# Reworking a two-helix minibinder on the tyrosine-and-acid face of Endolysin

The residue that stands out on this face of Endolysin, a phage enzyme that breaks down bacterial cell walls, is a helical tyrosine whose broad aromatic ring sits close to several acidic side chains. A binder here has to satisfy both greasy surface and negative charge. Everything below, structures and outcomes alike, was computed by a model and has not been tested at the bench.

Target, Endolysin: MSETRALTAWPVELAADFIEQWEGFRETAYLCPAGVLTIGFGHTGPDVKKGQVLTYKEAYNTLIDDLKRCASGLAVWVNVYLTEGQYVALMSLAYNLGVDGVVHKCPKLMRAVNAGNAEEAARQFLDVNKVNGKELPGLTRRRRAEAKLFLGEE

Starting minibinder: MSDVEFLRSEAERRFDRVERRGEITKNELGTLIVMEREIAALLGRSSVLESIMTVDDDDDPVAEVSEAQFEAMKAAILGR

A model of the two together, with the target as the first chain:
Amino acid sequence: MSETRALTAWPVELAADFIEQWEGFRETAYLCPAGVLTIGFGHTGPDVKKGQVLTYKEAYNTLIDDLKRCASGLAVWVNVYLTEGQYVALMSLAYNLGVDGVVHKCPKLMRAVNAGNAEEAARQFLDVNKVNGKELPGLTRRRRAEAKLFLGEE
Amino acid sequence: MSDVEFLRSEAERRFDRVERRGEITKNELGTLIVMEREIAALLGRSSVLESIMTVDDDDDPVAEVSEAQFEAMKAAILGR
């Protein structure tokens, strides 16, 4: 029997475990393909400086802090209790796109989540596989893994 | 918890997840290589994994890691 909880009741560390699989650790600041200064496990923001270096522990702590903010933002828009897999999948997507990105660019996904329609929500994950209009195979693989989690599949 | 203990604890959780899944991604491999380098520096020894592991820069997210290489990674990181 799968336990469900409010989004904010799940520990963010569960999402971090999955995200570390897909977000490579880069110890030195770099420019992502979109030209945004990035470090750690995909962290961006005004705190990131050219030439900055992070240890694993610093990058992990930054990821945890980012995920706490992500959870707080996403909780405003999620009206249902979630299984662990549903939580992790949504957090991974929201970390990848930003909370505003999920809410405003994935309205069908959000409606399916809030309707408790897990099959439709999982299908909607698969549609979020493009950057600048171009499908990326790595993104498609990540979305499939998230969809499987959402459905309770390993 | 000391930094070495933290790194080893995190690496062990990663090894457990990889073993259950039956494969390791290139991102996970790269992370473990960096973690071993940090452990080696903290213990005052040379890192090992950087010189014997490679990460292909292609579109396949799955790394090709033999069973022997995987066990060598565990030994280097966990000290066992």
């Amino acid at each position: 029997m799968s336990e469900t909880r409010a989004l904010t009741a799940w520990p963010v560390e569960l999402a971090a475990d999955f995200i570390e699989q897909w977000e490579g650790f880069r110890e030195t600041a770099y420019l992502c393909p979109a030209g945004v200064l990035t470090i750690g496990f995909g962290h961006t923001g005004p705190d990131v400086k050219k030439g900055q270096v992070l240890t694993y522990k610093e990058a992990y702590n930054t990821l945890i802090d980012d995920l706490k903010r992500c959870a707080s933002g996403l909780a405003v828009w999620v009206n249902v209790y979630l299984t662990e897999g549903q939580y992790v999948a949504l957090m991974s997507l929201a970390y990848n796109l930003g909370v505003d990105g999920v809410v405003h660019k994935c309205p069908k996904l959000m409606r399916a989540v809030n309707a408790g329609n897990a099959e439709e929500a999982a299908r909607q994950f698969l549609d979020v596989n493009k950057v600048n209009g171009k499908e990326l195979p790595g993104l498609t693989r990540r979305r499939r893994a998230e969809a499987k989690l959402f459905l309770g599949e390993e | 918890m000391s930094d070495v203990e933290f790194l080893r604890s995190e690496a062990e959780r990663r090894f457990d997840r990889v073993e259950r899944r039956g494969e390791i991604t290139k991102n996970e491999l790269g992370t473990l290589i960096v973690m071993e380098r940090e452990i080696a520096a903290l213990l005052g020894r040379s890192s090992v994994l950087e010189s014997i592991m490679t990460v292909d820069d292609d579109d396949d997210p799955v790394a090709e890691v033999s069973e022997a290489q995987f066990e060598a990674m565990k030994a280097a990181i966990l000290g066992r």

That tyrosine is the target's Y56. In the starting model, the binder's F6, L7, E10, T31, M35 and E38 all touched it. Around it lay the target's acids D17, E20 and E27, faced by the binder's R13, R14, R17 and R37. The target's F25 formed a second greasy spot, covered by the binder's T31 and V34.

## E28D and V34I

Both changes fell on the binder's second helix. E28 lay against the target's Q21, while V34 covered F25 and E27. What would a shorter acid and a slightly larger greasy side chain do?

The double mutant was predicted to improve binding, so D28 and I34 were carried forward as the current lead. I34 kept its contacts with F25 and E27, D28 lost steady contact, and N27 gained a hydrogen bond to the backbone of Q21. The extra bulk of isoleucine probably suited the greasy F25, but the two changes were made together and the credit can't be divided.

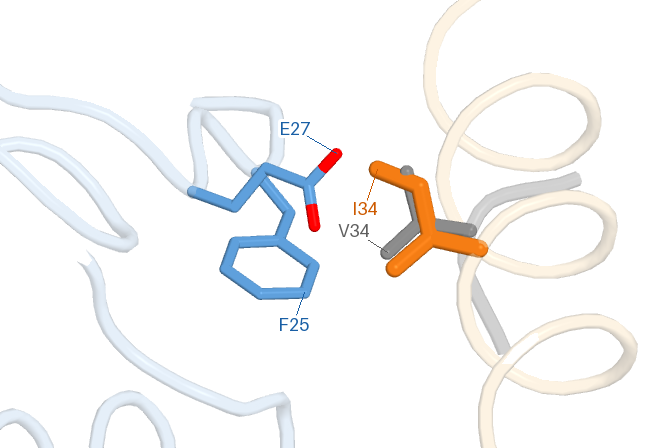
The V34I change beside the target's F25 and E27, with the old side chain in gray, the new one in orange and the target's residues in blue. Each close-up shows one of several predicted models, with close polar atoms joined by dashes; some don't hold up in repeat predictions, and the text doesn't count them.

## R14Q

R14, on the binder's first helix, held a salt bridge with the target's E20. Glutamine is polar but carries no charge.

This mutant was predicted to weaken binding, and R14 stayed. Q14 made a hydrogen bond to Y56 instead, so the position was not idle. The likely cost was the positive charge, which glutamine cannot offer to E20.

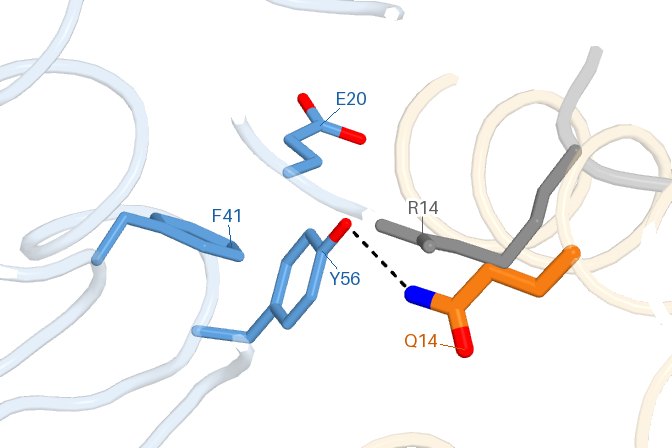
The R14Q change, shown with the target's E20, F41 and Y56.

## E23P and I34Y

The binder's own E23, in the loop between the helices, had no steady contact with the target. I34 covered F25 and E27. One change put a proline in the loop, and the other put a large aromatic ring at position 34.

The modelled interaction got much weaker, and neither change was kept. Y34 still touched F25 and E27 and even added Y56, so the local contacts don't explain the drop. Farther off, R17 lost its salt bridges with D17 and E20, which may have contributed. Whether the proline or the tyrosine did the harm remains open.

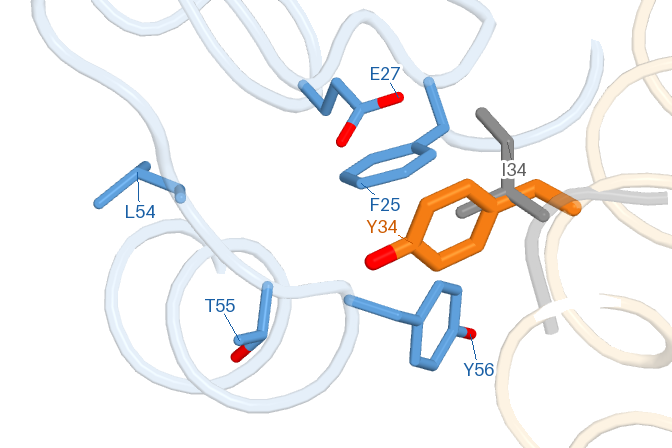
The I34Y change, shown with the target's F25, E27 and Y56 among the residues drawn.

## R13N

R13, on the first helix, formed a salt bridge with the target's D17. Asparagine is shorter and neutral.

Binding was predicted to be impaired, and the current lead kept R13. N13 had no steady contact with the target, and the binder's E10 now sat near D17, acid beside acid. Losing a positive charge opposite D17 is the simplest explanation.

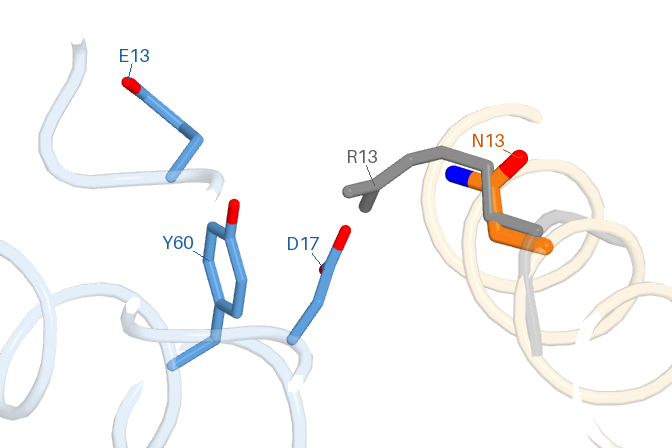
The R13N change, shown with the target's D17 and Y60 among the residues drawn.

## L7F and E23F

L7 rested on Y56 from the first helix, while the binder's E23 still touched nothing steadily. Both became phenylalanine in the same mutant.

The change was predicted to impair binding severely, and the lead stood. The model could not place either new side chain with confidence, so there are no contacts to interpret. The larger ring may have been too bulky where leucine had sat, but the loop change could equally be to blame.

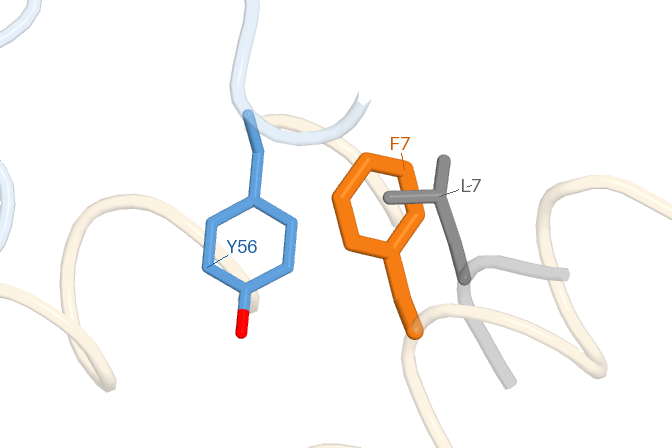
The L7F change beside the target's Y56.

## E10L

E10 had a mixed role. It sat close to the target's E20, a pairing of like charges, yet it also hydrogen-bonded to Y56 and lay against Y56 and Y60. Leucine would remove the repulsion and the hydrogen bond together.

The mutant was predicted to bind less well, so E10 remained. L10 kept its contact with both tyrosines, but F6 lost Y56, T31 lost F25, and N27 lost its hydrogen bond to the backbone of W22. A leucine side chain cannot form hydrogen bonds, which probably counted for more here than relief from the nearby acid.

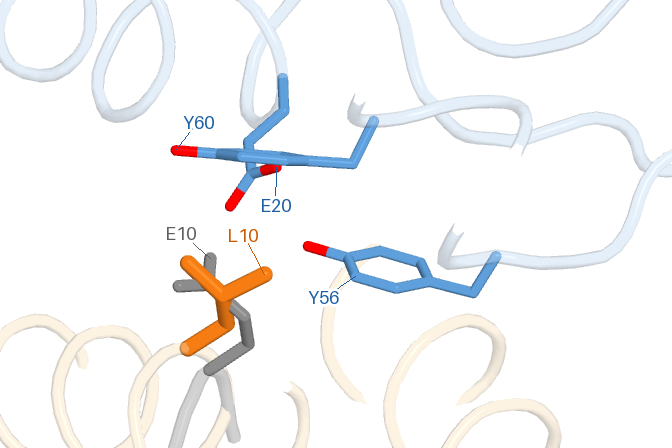
The E10L change, shown with the target's E20, Y56 and Y60.

## R17G and D28N

R17 reached two acids of the target, with salt bridges to D17 and E20. D28, inherited from the first mutant, had no steady contact. Glycine removed the whole side chain at 17, and asparagine removed the charge at 28.

The predicted loss was large, and both positions stayed as they were. G17 touched nothing, and N28 gained nothing. The missing arginine charge is the likelier culprit, although the pair was never separated.

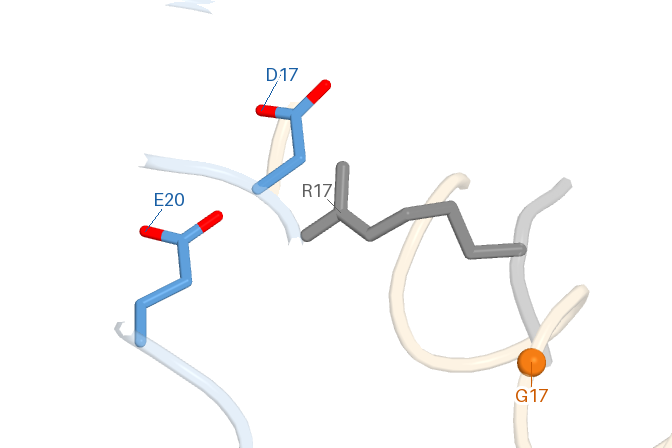
The R17G change, shown with the target's D17 and E20.

## F6Y and V62P

F6 lay across the target's Y56, K57 and Y60. V62, in a binder loop, made no steady contact, though its neighbor P61 rested on the target's R141. The changes added a hydroxyl at 6 and a proline at 62.

This mutant was predicted to weaken binding, so F6 and V62 stayed. Y6 held on to Y56 and K57 but lost Y60. D3 lost its salt bridge with K57, and P61 came away from R141. The added polarity may not have suited the greasy patch around position 6, but the loop change could have mattered as well.

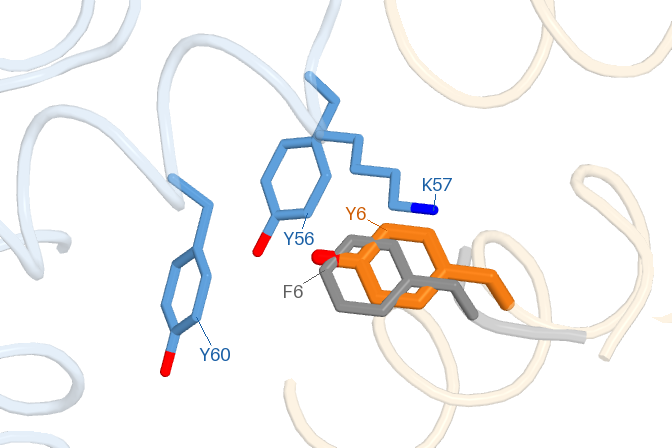
The F6Y change, shown with the target's Y56, K57 and Y60.

## I34T

This change returned to I34, which covered F25 and E27, and this time it came alone. Threonine is smaller and more polar.

The modelled interaction got far weaker, and I34 stayed in the lead. T34 still touched F25 but no longer E27. Less greasy surface against F25 is the probable reason.

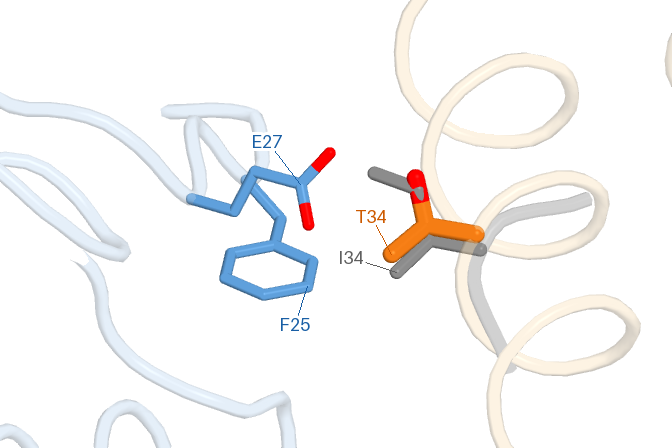
The I34T change, shown with the target's F25 and E27.

## E10K and R13F

Here a charge was flipped at one position and removed at another. E10 sat near E20 while contacting Y56 and Y60, and R13 held its salt bridge with D17.

Predicted binding was essentially unchanged, and the current lead was left as it was. K10 formed a salt bridge with D17 and a hydrogen bond to Y60 while keeping both tyrosine contacts. F13 made only marginal contact with D17, and R17 lost its salt bridges with D17 and E20. The new positive charge at 10 may have made up for the one lost at 13.

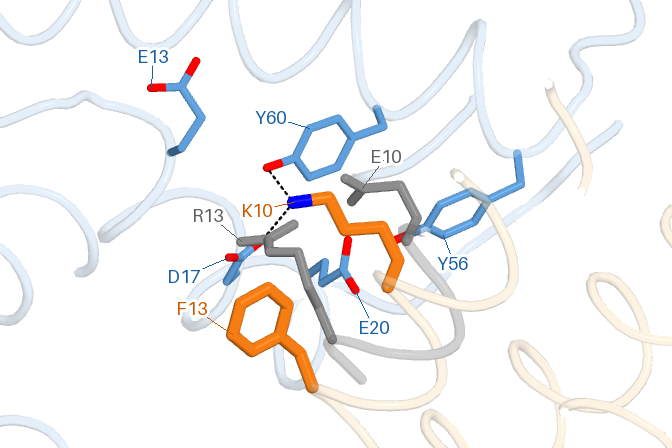
The E10K and R13F changes, shown with the target's D17, E20, Y56 and Y60 among the residues drawn.

## M35R

M35, on the second helix, rested on Y56. Arginine swapped a greasy side chain for a long, charged one.

Binding was predicted to be badly impaired, and M35 stayed. R35 had no reliably modelled position, so its contacts can't be read. Placing a charge where a greasy side chain had met Y56 is a plausible cause.

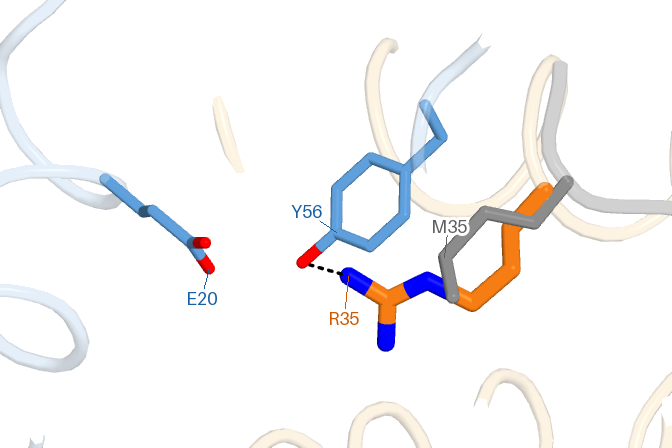
The M35R change, shown with the target's E20 and Y56.

## E38K

E38 sat near the target's E27, another pairing of like charges. It also touched T55 and Y56, and its side chain hydrogen-bonded to the backbone of Y56. On charge alone, lysine looked reasonable.

Yet the mutant was predicted to bind much more weakly, and E38 was kept. The model gave no dependable placement for K38. Perhaps the glutamate's hydrogen bond mattered more than its repulsion from E27, but the contacts can't settle it.

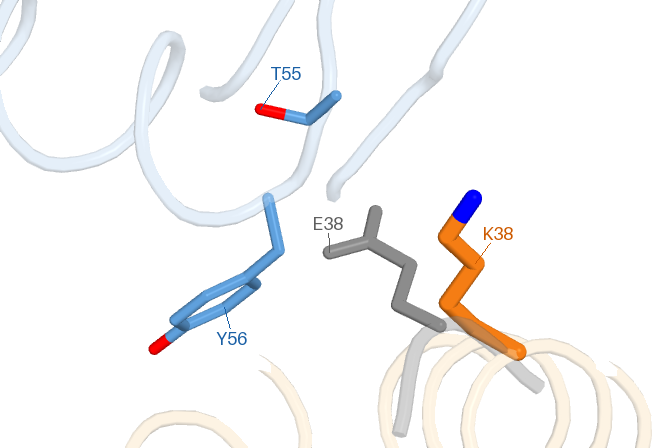
The E38K change, shown with the target's T55 and Y56.

## E10K and V62P

The lysine at 10 came back, now with R13 intact and the loop proline at 62. The old side chains were as before: E10 on Y56 and Y60 near E20, and V62 free of steady contact.

The pair was predicted to impair binding, and neither change was adopted. K10 again reached D17 and Y60, but R17 lost its salt bridge with D17, and P61 lost R141. Two lysine or arginine side chains competing for one acid could explain part of this, and the proline may explain the rest.

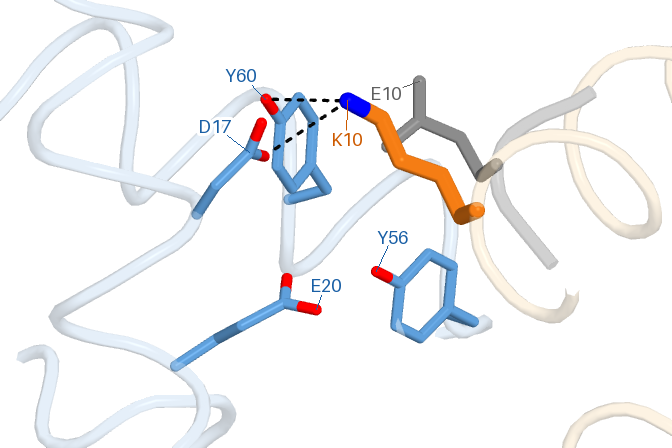
The E10K change, shown with the target's D17, E20, Y56 and Y60.

## F6V and E38V

F6 covered Y56, K57 and Y60, and E38 hydrogen-bonded to the backbone of Y56. Valine replaced both, smaller than the first and uncharged unlike the second.

The predicted loss was large, and the lead held. Neither valine was placed confidently. Valine offers less surface than phenylalanine and no side-chain hydrogen bond in place of glutamate's, but this mutant can't show which loss mattered more.

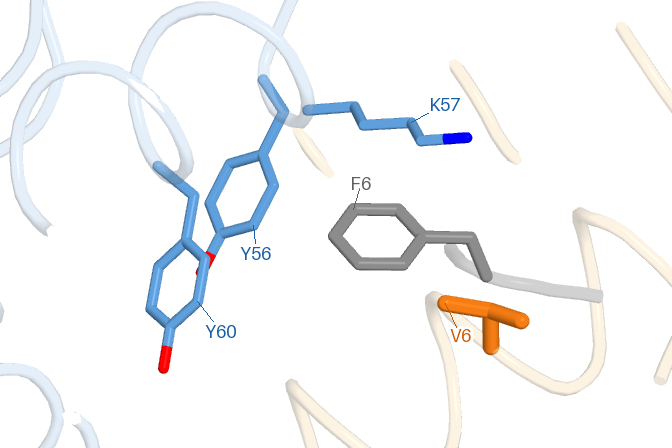
The F6V change, shown with the target's Y56, K57 and Y60.

## R14K

Position 14 was tried again, this time with its charge preserved. R14 held a salt bridge with E20, and lysine is also positive but differently shaped.

This mutant was predicted to strengthen binding, and K14 joined D28 and I34 in the new lead. K14 formed salt bridges with both D17 and E20 and a hydrogen bond to Y56. In exchange, R13 kept only nonionic contact with D17, and E10 lost its hydrogen bond to Y56. Reaching two acids with one positive charge is the likely benefit.

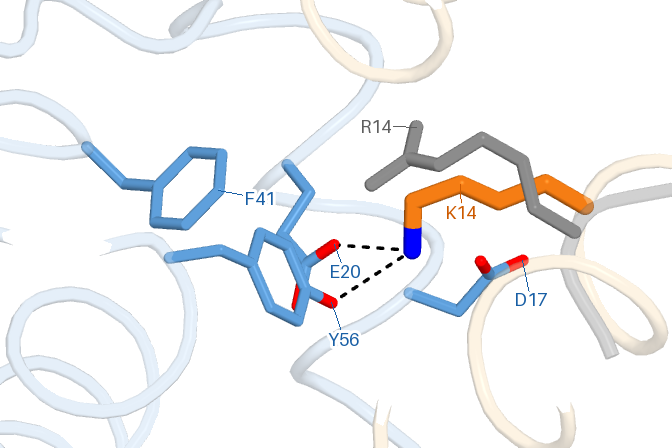
The R14K change, shown with the target's D17, E20, F41 and Y56.

## R21F

R21, near the end of the first helix, hydrogen-bonded to the target's Q21 and formed a salt bridge with E154. Phenylalanine could offer neither through its side chain.

The prediction barely moved, and R21 stayed. F21 lay against E154, while N27 picked up contact with Q21. Those contacts may have offset the lost charge pairing.

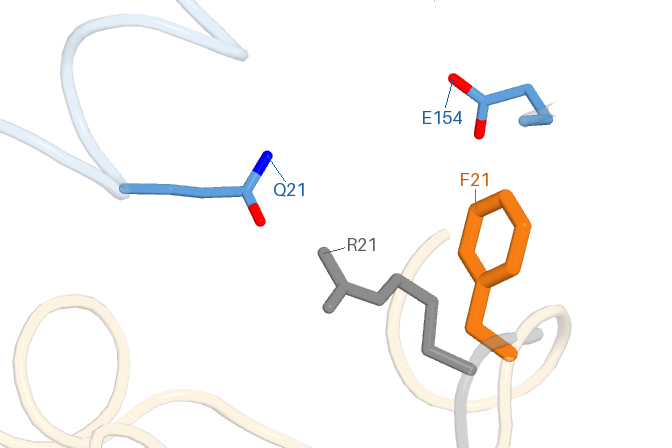
The R21F change, shown with the target's Q21 and E154.

## The final design

The best design overall was the R14K mutant, which carried E28D, V34I and R14K. It was predicted to bind much more strongly than the starting minibinder, with a confidently modelled interface.

Final minibinder: MSDVEFLRSEAERKFDRVERRGEITKNDLGTLIIMEREIAALLGRSSVLESIMTVDDDDDPVAEVSEAQFEAMKAAILGR

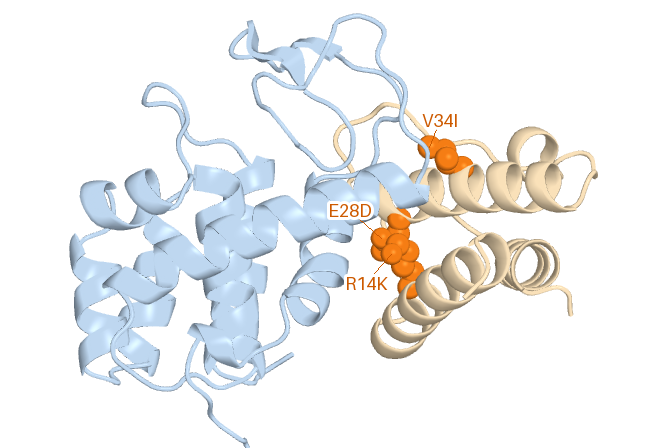
The whole final complex, with the target in pale blue, the binder in pale orange and the side chains that differ from the start as orange spheres.

## What this target wants from a binder

For the acids D17 and E20, the predictions favor positive side chains along the binder's first helix. Position 14 is the clearest case: lysine did better than arginine, and neutral glutamine did worse. Position 13 also favored arginine over asparagine, though phenylalanine was tolerated when lysine came in at 10. Arginine at 17 looks important, but it was only removed alongside another change.

Around Y56, the predictions favor greasy side chains at 6, 7 and 35. Arginine at 35 is one to avoid. The evidence at 6 and 7 is softer, because those changes always came with others. At 34, facing F25, isoleucine is favored and threonine is not, while tyrosine remains doubtful.

Nearby like charges are not automatically faults. Glutamate at 38 is worth keeping despite E27, since lysine alone cost a great deal. Glutamate at 10 did better than leucine, while lysine there gave no clear gain. Position 21 seems more forgiving. Proline at 62 is best treated with caution, as it appeared only in weaker pairs and was never tested alone.